# An antibody Fv against a KTSC domain-containing protein

The target was a KTSC domain-containing protein from Methanomicrobiales: MNMVWDRHVSNGIRELGYDVETHTLAVVFPGKKTVLHAPVPYELYASLFHSYNPERVYRETIKDKIPVVTAR

The starting binder was an antibody Fv: VH: EVQLVQSGAEVKKPGSSVKVSCKASGGSFDDNAVSWVRQAPGQGLEWMGAINFKRGKTNYAQKFQGRVTITADESTSTAYMELSSLRSEDTAVYYCARGNYPFGAIEYWGQGTLVTVSS VL: NFMLTQPHSVSESPGKTVTISCTRSSGSISFYFVQWYQQRPGSAPTTVIYENKFRPSGVPDRFSGSIDSSSNSASLTISGLKTEDEADYYCQSVDFSKRIAIFGGGTKLTVL

Modelled complex:
Amino acid sequence: MNMVWDRHVSNGIRELGYDVETHTLAVVFPGKKTVLHAPVPYELYASLFHSYNPERVYRETIKDKIPVVTAR
Amino acid sequence: EVQLVQSGAEVKKPGSSVKVSCKASGGSFDDNAVSWVRQAPGQGLEWMGAINFKRGKTNYAQKFQGRVTITADESTSTAYMELSSLRSEDTAVYYCARGNYPFGAIEYWGQGTLVTVSS
Amino acid sequence: NFMLTQPHSVSESPGKTVTISCTRSSGSISFYFVQWYQQRPGSAPTTVIYENKFRPSGVPDRFSGSIDSSSNSASLTISGLKTEDEADYYCQSVDFSKRIAIFGGGTKLTVL
């Protein structure tokens, strides 16, 4: 897995990681909980990263809508 | 509160250039962007381009590529839009606008600058 | 580039509900944020909806936004319509690959 990590995401998400080849999104929450989702289209990751409220975007468009996966 | 204050109205001849300024006050510089949107008389809004305020990276609409130059001076919190080779159809109100990234949601609008191109 | 198509005009009576549509020609509307701007005559635009459905501070809750993936469209809904809501309304969205924003053509709302 080849993640590109973005730190200092706000509003309930600490970090985001994205692997462009597998379309895998990593979401790091406060308390070091990490959840992986795939497949997440790049455009949806970009919307999440640029949002004024990333946690809400995650909740509405990714959580319980795009499968949780495990790292290989 | 953030305010965007633009330079005053201008009257220009065809073939010349115009440079409009937009000074921002308040808010954070981190990841802020300034975009430029114009509106010809009786027409809709047209996105021209934007700059990431701190990083200086620009994006332009294809229609204006080669004629528009957007710059920023972080030390004075001022963005500039220069449009060259003016034609009568460039007569419009030019707005600066500010959001969290160059082509995204606009949070604050400037008051607009009327540019009239006439011979 | 994609296009955002809006009706040219809509009208409705005070107190009623109006919906203004915004259809994206390519790319899924579910992957890109839609903003809505209000422009009263002689004034600069103001933002009434951002990121599909968020209202900036000071915007009344009778303004709401939604998206519909099946029609690939966004909607601005104004309930309890007031005469002061008479304005032009523009939707706006993005193309992340070209790093540009595009506005819809605008909708003139008349309150009769």
């Amino acid at each position: 897995m080849n993640m590109v990590w973005d730190r200092h995401v706000s509003n309930g998400i600490r970090e985001l990681g994205y692997d462009v080849e597998t379309h895998t999104l990593a979401v790091v929450f406060p308390g070091k909980k990490t959840v992986l989702h795939a497949p997440v289209p790049y455009e949806l990751y970009a919307s999440l990263f640029h949002s004024y409220n990333p946690e809400r975007v995650y909740r509405e468009t990714i959580k319980d809508k795009i499968p949780v996966v495990t790292a290989r | 509160e953030v305010q965007l204050v633009q330079s005053g109205a201008e009257v220009k001849k065809p073939g010349s250039s115009v440079k409009v300024s937009c000074k921002a006050s308040g808010g954070s510089f981190d990841d802020n962007a300034v975009s430029w949107v114009r509106q010809a008389p009786g027409q809709g809004l047209e996105w021209m381009g934007a700059i990431n305020f701190k990083r200086g990276k620009t994006n332009y609409a294809q229609k204006f590529q080669g004629r528009v130059t957007i710059t920023a001076d972080e030390s004075t919190s001022t963005a500039y839009m220069e449009l060259s080779s003016l034609r009568s159809e460039d007569t419009a109100v030019y707005y600066c606008a500010r959001g969290n990234y160059p082509f995204g949601a606009i949070e604050y609008w400037g008051q607009g600058t009327l540019v009239t191109v006439s011979s | 580039n994609f296009m955002l198509t809006q009706p040219h005009s809509v009208s409705e009576s005070p107190g009623k509900t109006v919906t203004i549509s915004c259809t994206r020609s390519s790319g899924s509307i579910s992957f890109y944020f839609v903003q809505w701007y209000q422009q009263r005559p002689g004034s600069a635009p103001t933002t009434v909806i951002y990121e599909n459905k968020f209202r900036p501070s000071g915007v009344p809750d009778r303004f709401s936004g939604s998206i519909d993936s099946s029609s690939n469209s966004a909607s601005l809904t104004i309930s309890g319509l007031k005469t002061e809501d008479e304005a032009d309304y523009y939707c706006q969205s993005v193309d992340f690959s070209k790093r540009i924003a595009i506005f819809g053509g605008g909708t003139k709302l008349t309150v009769l």

The site centred on a short target loop, Ser51 to Asn53, between two helical stretches. One carried Glu43, Ala46, Ser47 and His50, and the other Arg56, Val57 and Glu60. The binder's heavy-chain CDR-H3 met His50 and Tyr52, while its light chain spanned the loop and both helices.

Residues are numbered sequentially along each chain, not by an antibody convention. All structures and effects described here were predicted by computation and assessed at the interface, not measured. Each variant was built on, and compared with, the best design so far, called the reference.

## The light-chain aromatics and the His50–Tyr52 segment

With light-chain F33H in place, the binder was predicted to bind worse than the starting reference. In CDR-L1, Phe33 had rested against target Ser47, Ser51 and Val57, spanning both helices. Histidine could not be placed reliably, but its smaller, more polar ring may have filled this space less well.

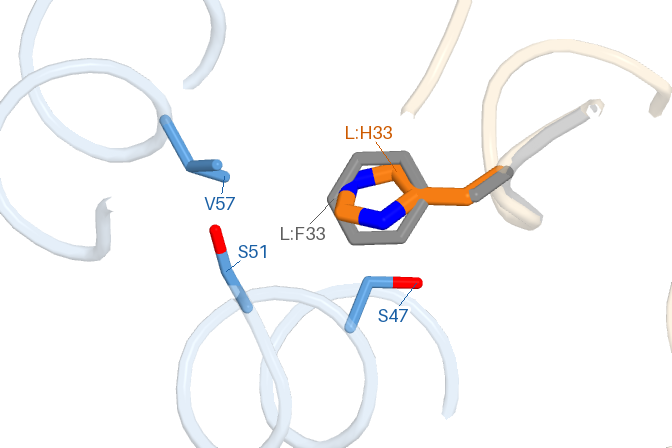
Light-chain F33H overlaid on the reference pose near target Ser47, Ser51 and Val57, with the old side chain gray, the new one orange and target residues blue. In every panel, a dashed line is a polar contact in that particular model; the discussion ignores those that don't recur across predictions.

Computationally, the variant carrying light-chain F96L bound less favorably than the reference. Phe96 of CDR-L3 had lain across target Glu43, Ala46, Ser47 and His50. Leucine's position was uncertain, though the result suggested that hydrophobicity alone could not replace a broad ring on this helix face.

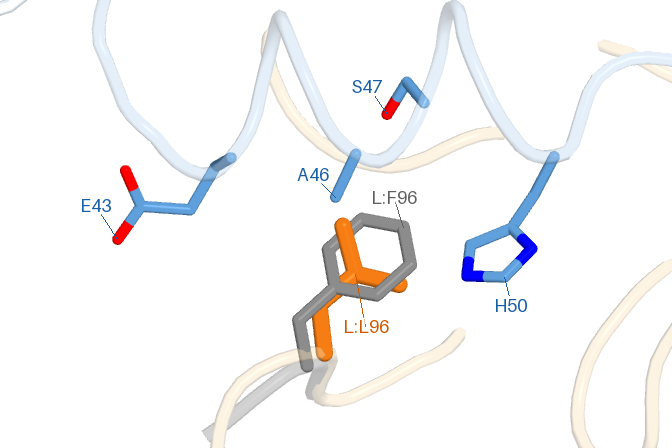
Light-chain F96L beside target Glu43, Ala46, Ser47 and His50.

Engineering in heavy-chain G99H and Y101N with light-chain E51Q and F96Q was expected to give the target a looser partner. Heavy-chain Gly99 had grazed target Tyr52, and Tyr101 had leaned on target His50. Light-chain Glu51 had hydrogen-bonded to target Ser51 and the Tyr52 backbone. The variant gave up that carboxylate and the rings at 96 and 101, but its geometry was unresolved and no single mutation could be blamed.

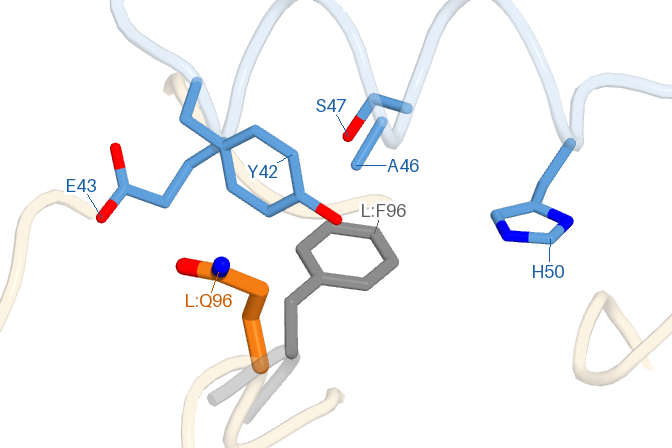
Light-chain F96Q overlaid on the reference pose near target Glu43, Ala46, Ser47 and His50.

Grafting heavy-chain N100E onto the reference loosened its modelled grip. Asn100 of CDR-H3 had hydrogen-bonded to the target His50 backbone and lain against target Tyr52, to which its own backbone also bonded. Glutamate had no dependable placement. Being longer and lacking a side-chain donor, it probably suited this close polar fit poorly.

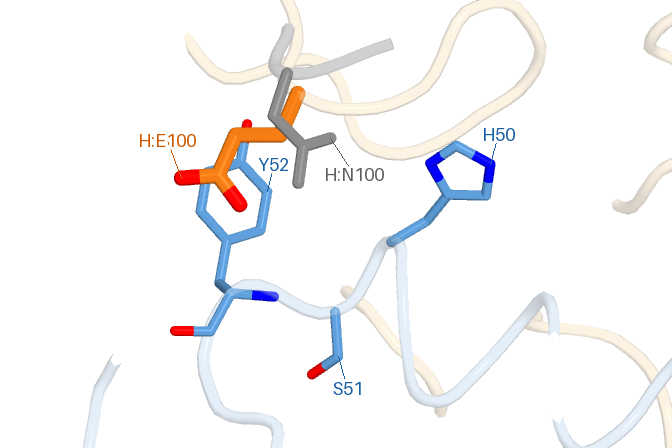
Heavy-chain N100E overlaid on the reference pose near target His50, Ser51 and Tyr52.

Introducing light-chain F96Y increased the predicted affinity, and this variant became the reference. Tyr96 kept the ring against target Ala46, Ser47 and His50, although its contact with Glu43 lapsed, as did a hydrogen bond from the light-chain Phe31 backbone to target Ser47. These contacts did not explain the gain. A ring with a hydroxyl may simply have suited this partly polar surface.

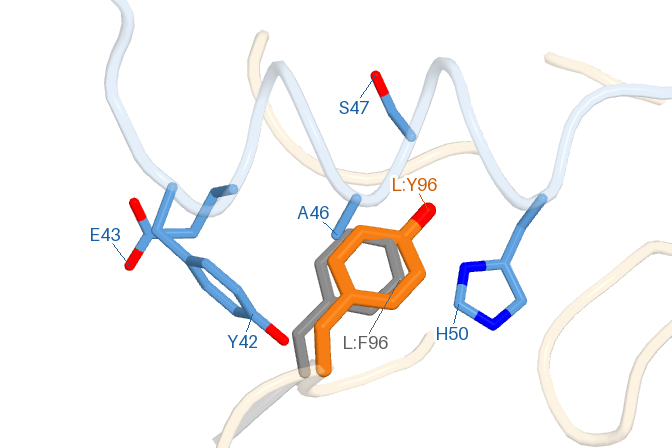
Light-chain F96Y beside target Tyr42, Glu43, Ala46, Ser47 and His50.

## CDR-L2 and the surroundings of the target loop

Heavy-chain D31Y and G104S with light-chain F31I and E51S produced far looser predicted binding than the new reference. Heavy-chain Asp31 and Gly104 had only brushed target His8 and His50, respectively, and light-chain Phe31 had covered target Pro41 and Glu43. Light-chain Glu51, in CDR-L2, had in this reference added a salt bridge with target Arg56 to its hydrogen bonds. Losing that network was a plausible cost, but the mutations were not separated and their new contacts were unclear.

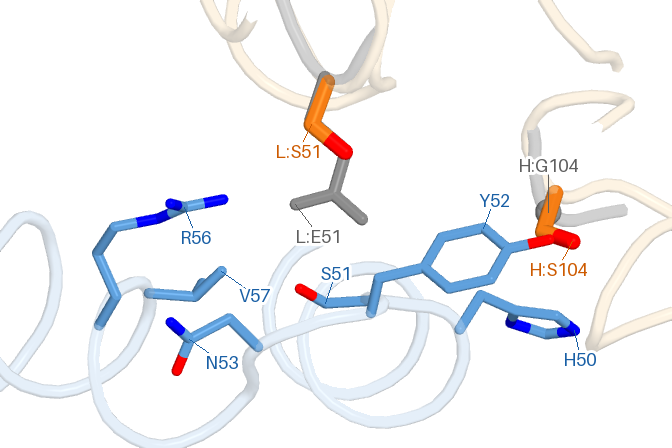
Light-chain E51S and heavy-chain G104S overlaid on the reference pose near target His50, Ser51, Tyr52 and Arg56.

With light-chain F33Y in place, the binder was predicted to bind far worse. No trustworthy arrangement emerged for tyrosine, but the space among target Ser47, Ser51 and Val57 may have had no room for a hydroxyl. Together with the histidine result, this suggested a preference for a nonpolar ring of phenylalanine's size.

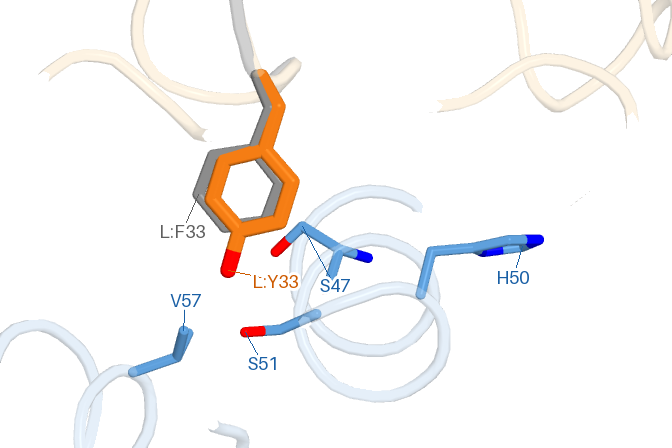
Light-chain F33Y overlaid on the reference pose near target Ser47, His50, Ser51 and Val57.

Computationally, the variant carrying heavy-chain E107D bound comparably to the reference, which was retained. Glu107 of CDR-H3 had rested on target Tyr52, whereas the shorter aspartate scarcely reached it. That contact apparently contributed little.

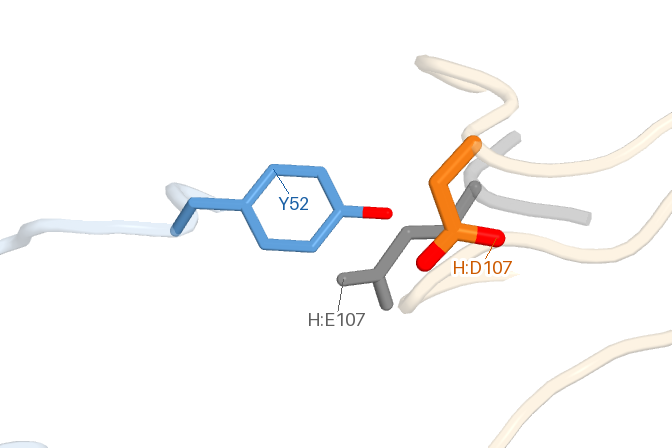
Heavy-chain E107D beside target Tyr52.

Engineering in heavy-chain D31Q and E107W with light-chain E51Y and F54D was expected to make a far looser partner. The heavy-chain positions had lain by target His8 and Tyr52, respectively. Both light-chain residues had engaged target Arg56, Glu51 by charge and Phe54 by packing. The new side chains could not be located with confidence. Replacement of Glu51 again accompanied a loss, although the other mutations could have caused it.

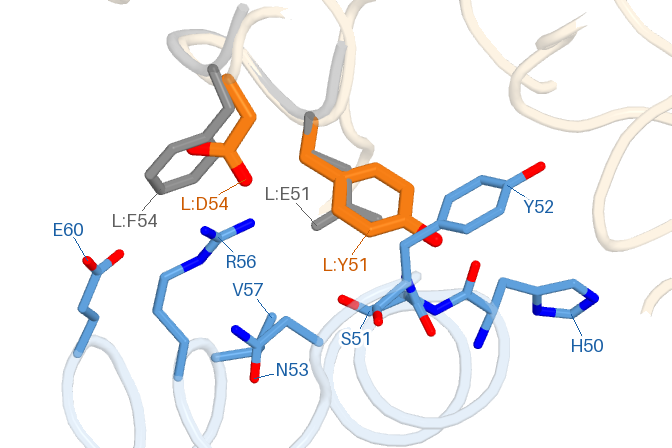
Light-chain E51Y and F54D overlaid on the reference pose near target Ser51, Tyr52, Arg56 and Glu60.

## Packing around target Glu43, His50 and Tyr52

Grafting heavy-chain Y101W onto the reference left its modelled grip about the same, and the mutation was not kept. Tryptophan lay against target His50 as tyrosine had, so extra aromatic surface seemed to add nothing here.

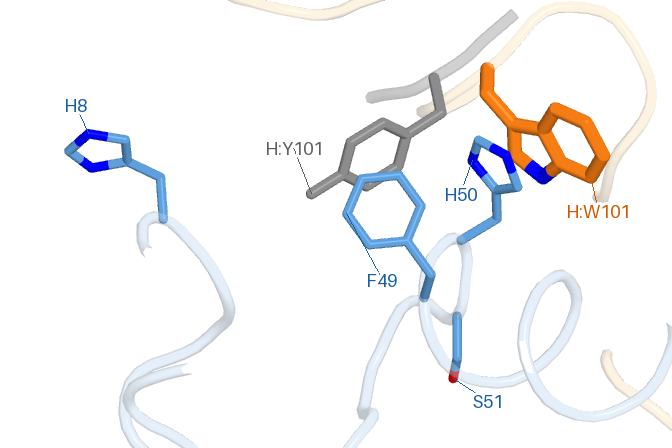
Heavy-chain Y101W beside target His8, Phe49, His50 and Ser51.

Introducing light-chain Y96M decreased the predicted affinity. Tyrosine had covered target Ala46, Ser47 and His50, while methionine's contacts remained uncertain. As with leucine, a nonaromatic side chain appeared to be a poor substitute for a flat ring.

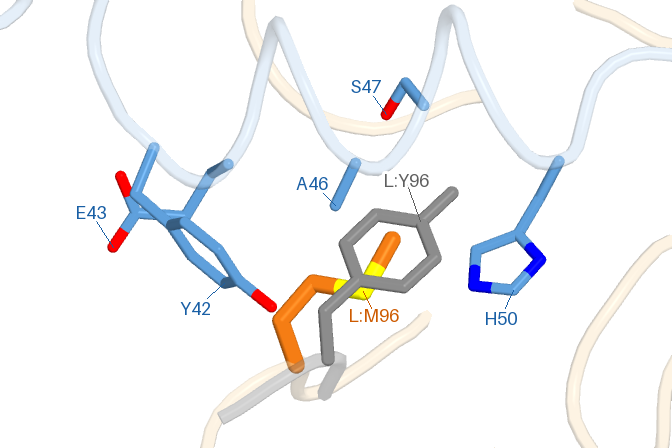
Light-chain Y96M beside target Tyr42, Glu43, Ala46, Ser47 and His50.

Compared with the reference, light-chain Y50E produced much looser computed binding. Although a framework residue, Tyr50 had pressed directly against target Tyr52. Glutamate was not reliably positioned, but it presumably traded aromatic packing for a charge that was costly to bury.

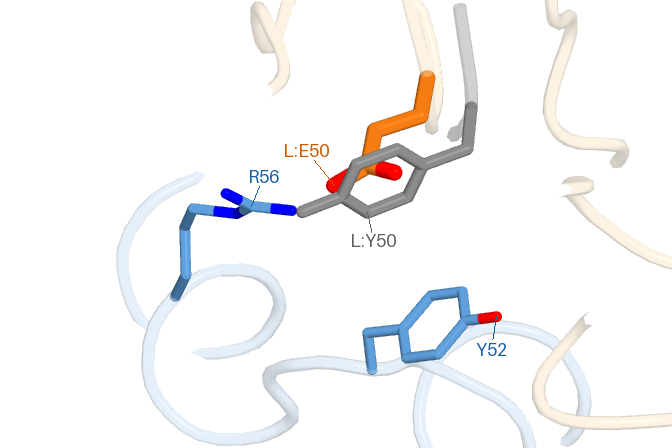
Light-chain Y50E beside target Tyr52 and Arg56.

With light-chain Y32W in place, the binder was predicted to bind far worse. Tyr32 of CDR-L1 had lain against target Glu43, and the model gave no firm position for tryptophan. The larger ring may have disturbed the binder loop, though the old contact alone did not explain so large a loss.

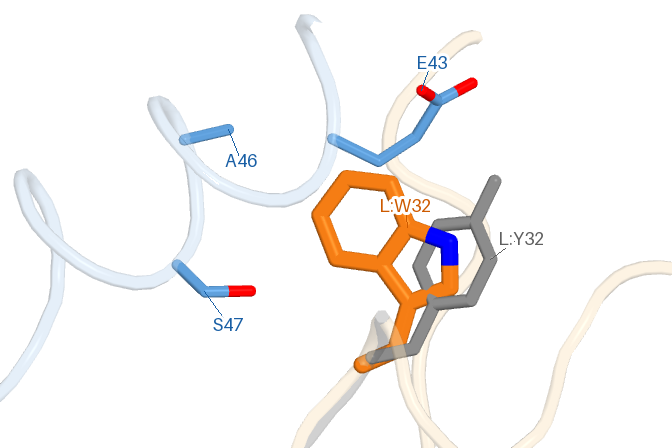
Light-chain Y32W beside target Glu43, Ala46 and Ser47.

Computationally, the variant carrying heavy-chain D31N and G99R with light-chain F33W and Y96L bound far less favorably. The heavy-chain residues had made only glancing contact with target His8 and Tyr52, whereas both light-chain rings had flanked target Ser47. No reliable geometry emerged. Earlier single mutations made the light-chain changes the likelier causes, without establishing either.

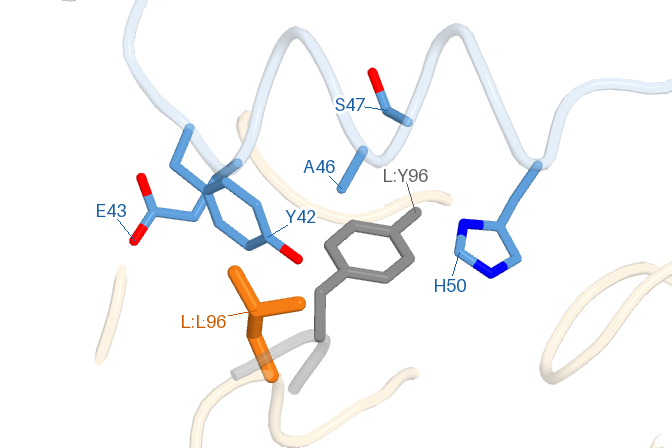
Light-chain Y96L overlaid on the reference pose near target Glu43, Ala46, Ser47 and His50.

## CDR-H3 and the rim of the site

Engineering in heavy-chain A105F was expected to give the target a looser partner. In the reference, Ala105 sat against target Tyr52 and hydrogen-bonded to it through its own backbone. Phenylalanine's placement was doubtful, but its bulk may have prevented so close an approach.

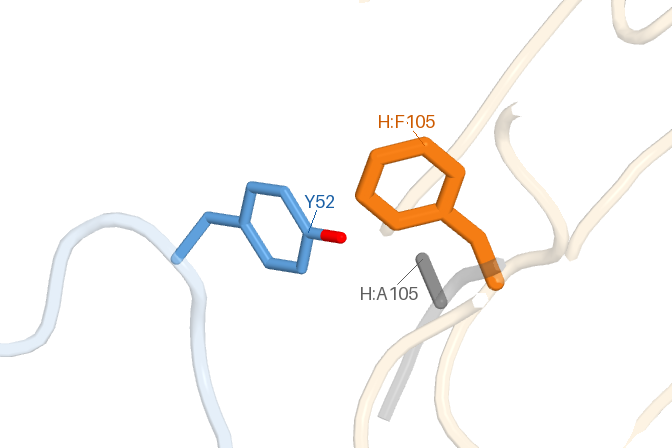
Heavy-chain A105F beside target Tyr52.

Grafting heavy-chain Y101K onto the reference greatly improved its modelled grip, and this variant became the reference. Lysine preserved tyrosine's contact with target His50, added packing and a hydrogen bond to the backbone at target Phe49, and formed a salt bridge with Asp6 on a target strand. Its flexible chain and charged tip probably reached polar partners that neither tyrosine nor tryptophan had engaged.

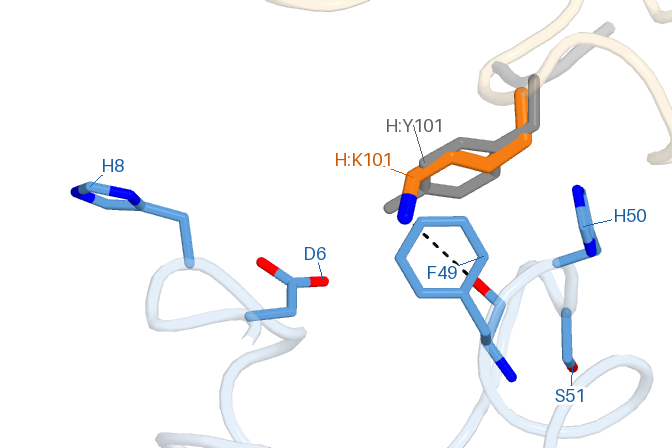
Heavy-chain Y101K beside target Asp6, His8, Phe49, His50 and Ser51.

Heavy-chain F103L and E107D with light-chain F54E and S97Y produced tighter predicted binding than that reference, and all were kept. Heavy-chain Leu103 preserved the contact with target His50, while Asp107 drew back from target Tyr52, a change that had been neutral on its own earlier. Light-chain Glu54 still lay against target Arg56 and added a salt bridge to it, despite approaching the like charge of target Glu60. Light-chain Ser97 had hardly reached target Tyr42, but Tyr97 met both Tyr42 and Glu43 and hydrogen-bonded to the latter.

Elsewhere, light-chain Tyr50 regained contact with target Tyr52, and light-chain Lys53 came near the similarly charged target Arg56. The new interactions at light-chain 54 and 97 offered a reasonable explanation for the gain, but neither was tested alone.

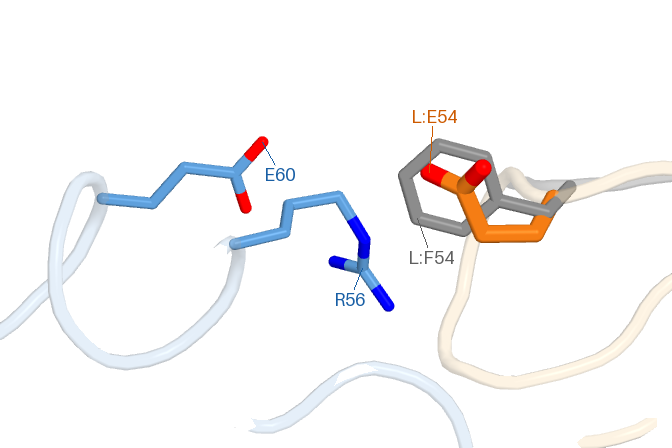
Light-chain F54E beside target Arg56 and Glu60.

## The whole interface

This last variant was the best overall and was predicted to bind far better than the start. It carried heavy-chain Y101K, F103L and E107D and light-chain F54E, F96Y and S97Y.

Its sequence was: VH: EVQLVQSGAEVKKPGSSVKVSCKASGGSFDDNAVSWVRQAPGQGLEWMGAINFKRGKTNYAQKFQGRVTITADESTSTAYMELSSLRSEDTAVYYCARGNKPLGAIDYWGQGTLVTVSS VL: NFMLTQPHSVSESPGKTVTISCTRSSGSISFYFVQWYQQRPGSAPTTVIYENKERPSGVPDRFSGSIDSSSNSASLTISGLKTEDEADYYCQSVDYYKRIAIFGGGTKLTVL

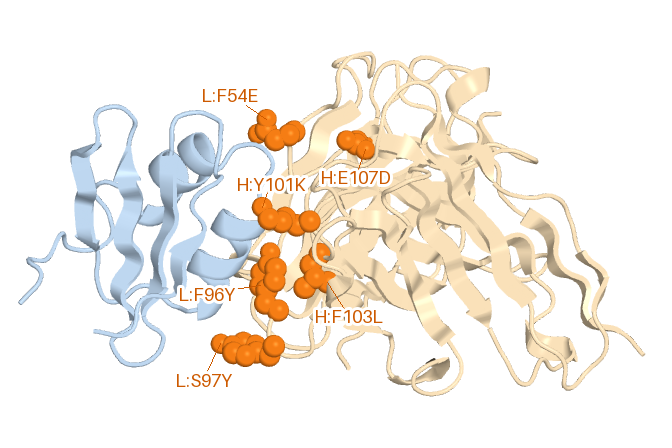
The final complex, with the target pale blue, the binder pale orange and side chains that differ from the start as orange spheres.

The final interface was modelled with confidence. Light-chain Tyr96 again touched target Glu43. Heavy-chain Lys101 still lay against target Phe49 and His50, but its salt bridge and hydrogen bond were absent, so those explanations for its benefit remained tentative.

For this target, the predictions favored an aromatic light-chain surface: phenylalanine at 33, tyrosine at 32 and 96 along the Glu43–His50 helix, and tyrosine at 50 against target Tyr52. In the heavy chain they favored Asn100 and a small Ala105 beside the target loop, and lysine over a ring at 101. With less certainty, because the evidence came from combined mutations, they favored light-chain glutamates at 51 and 54 near target Arg56, and light-chain Tyr97 against target Tyr42 and Glu43.

They disfavored nonaromatic side chains at light-chain 96, polar or enlarged rings at light-chain 33, added bulk at light-chain 32 or heavy-chain 105, and glutamate beside target Tyr52 at light-chain 50 or heavy-chain 100.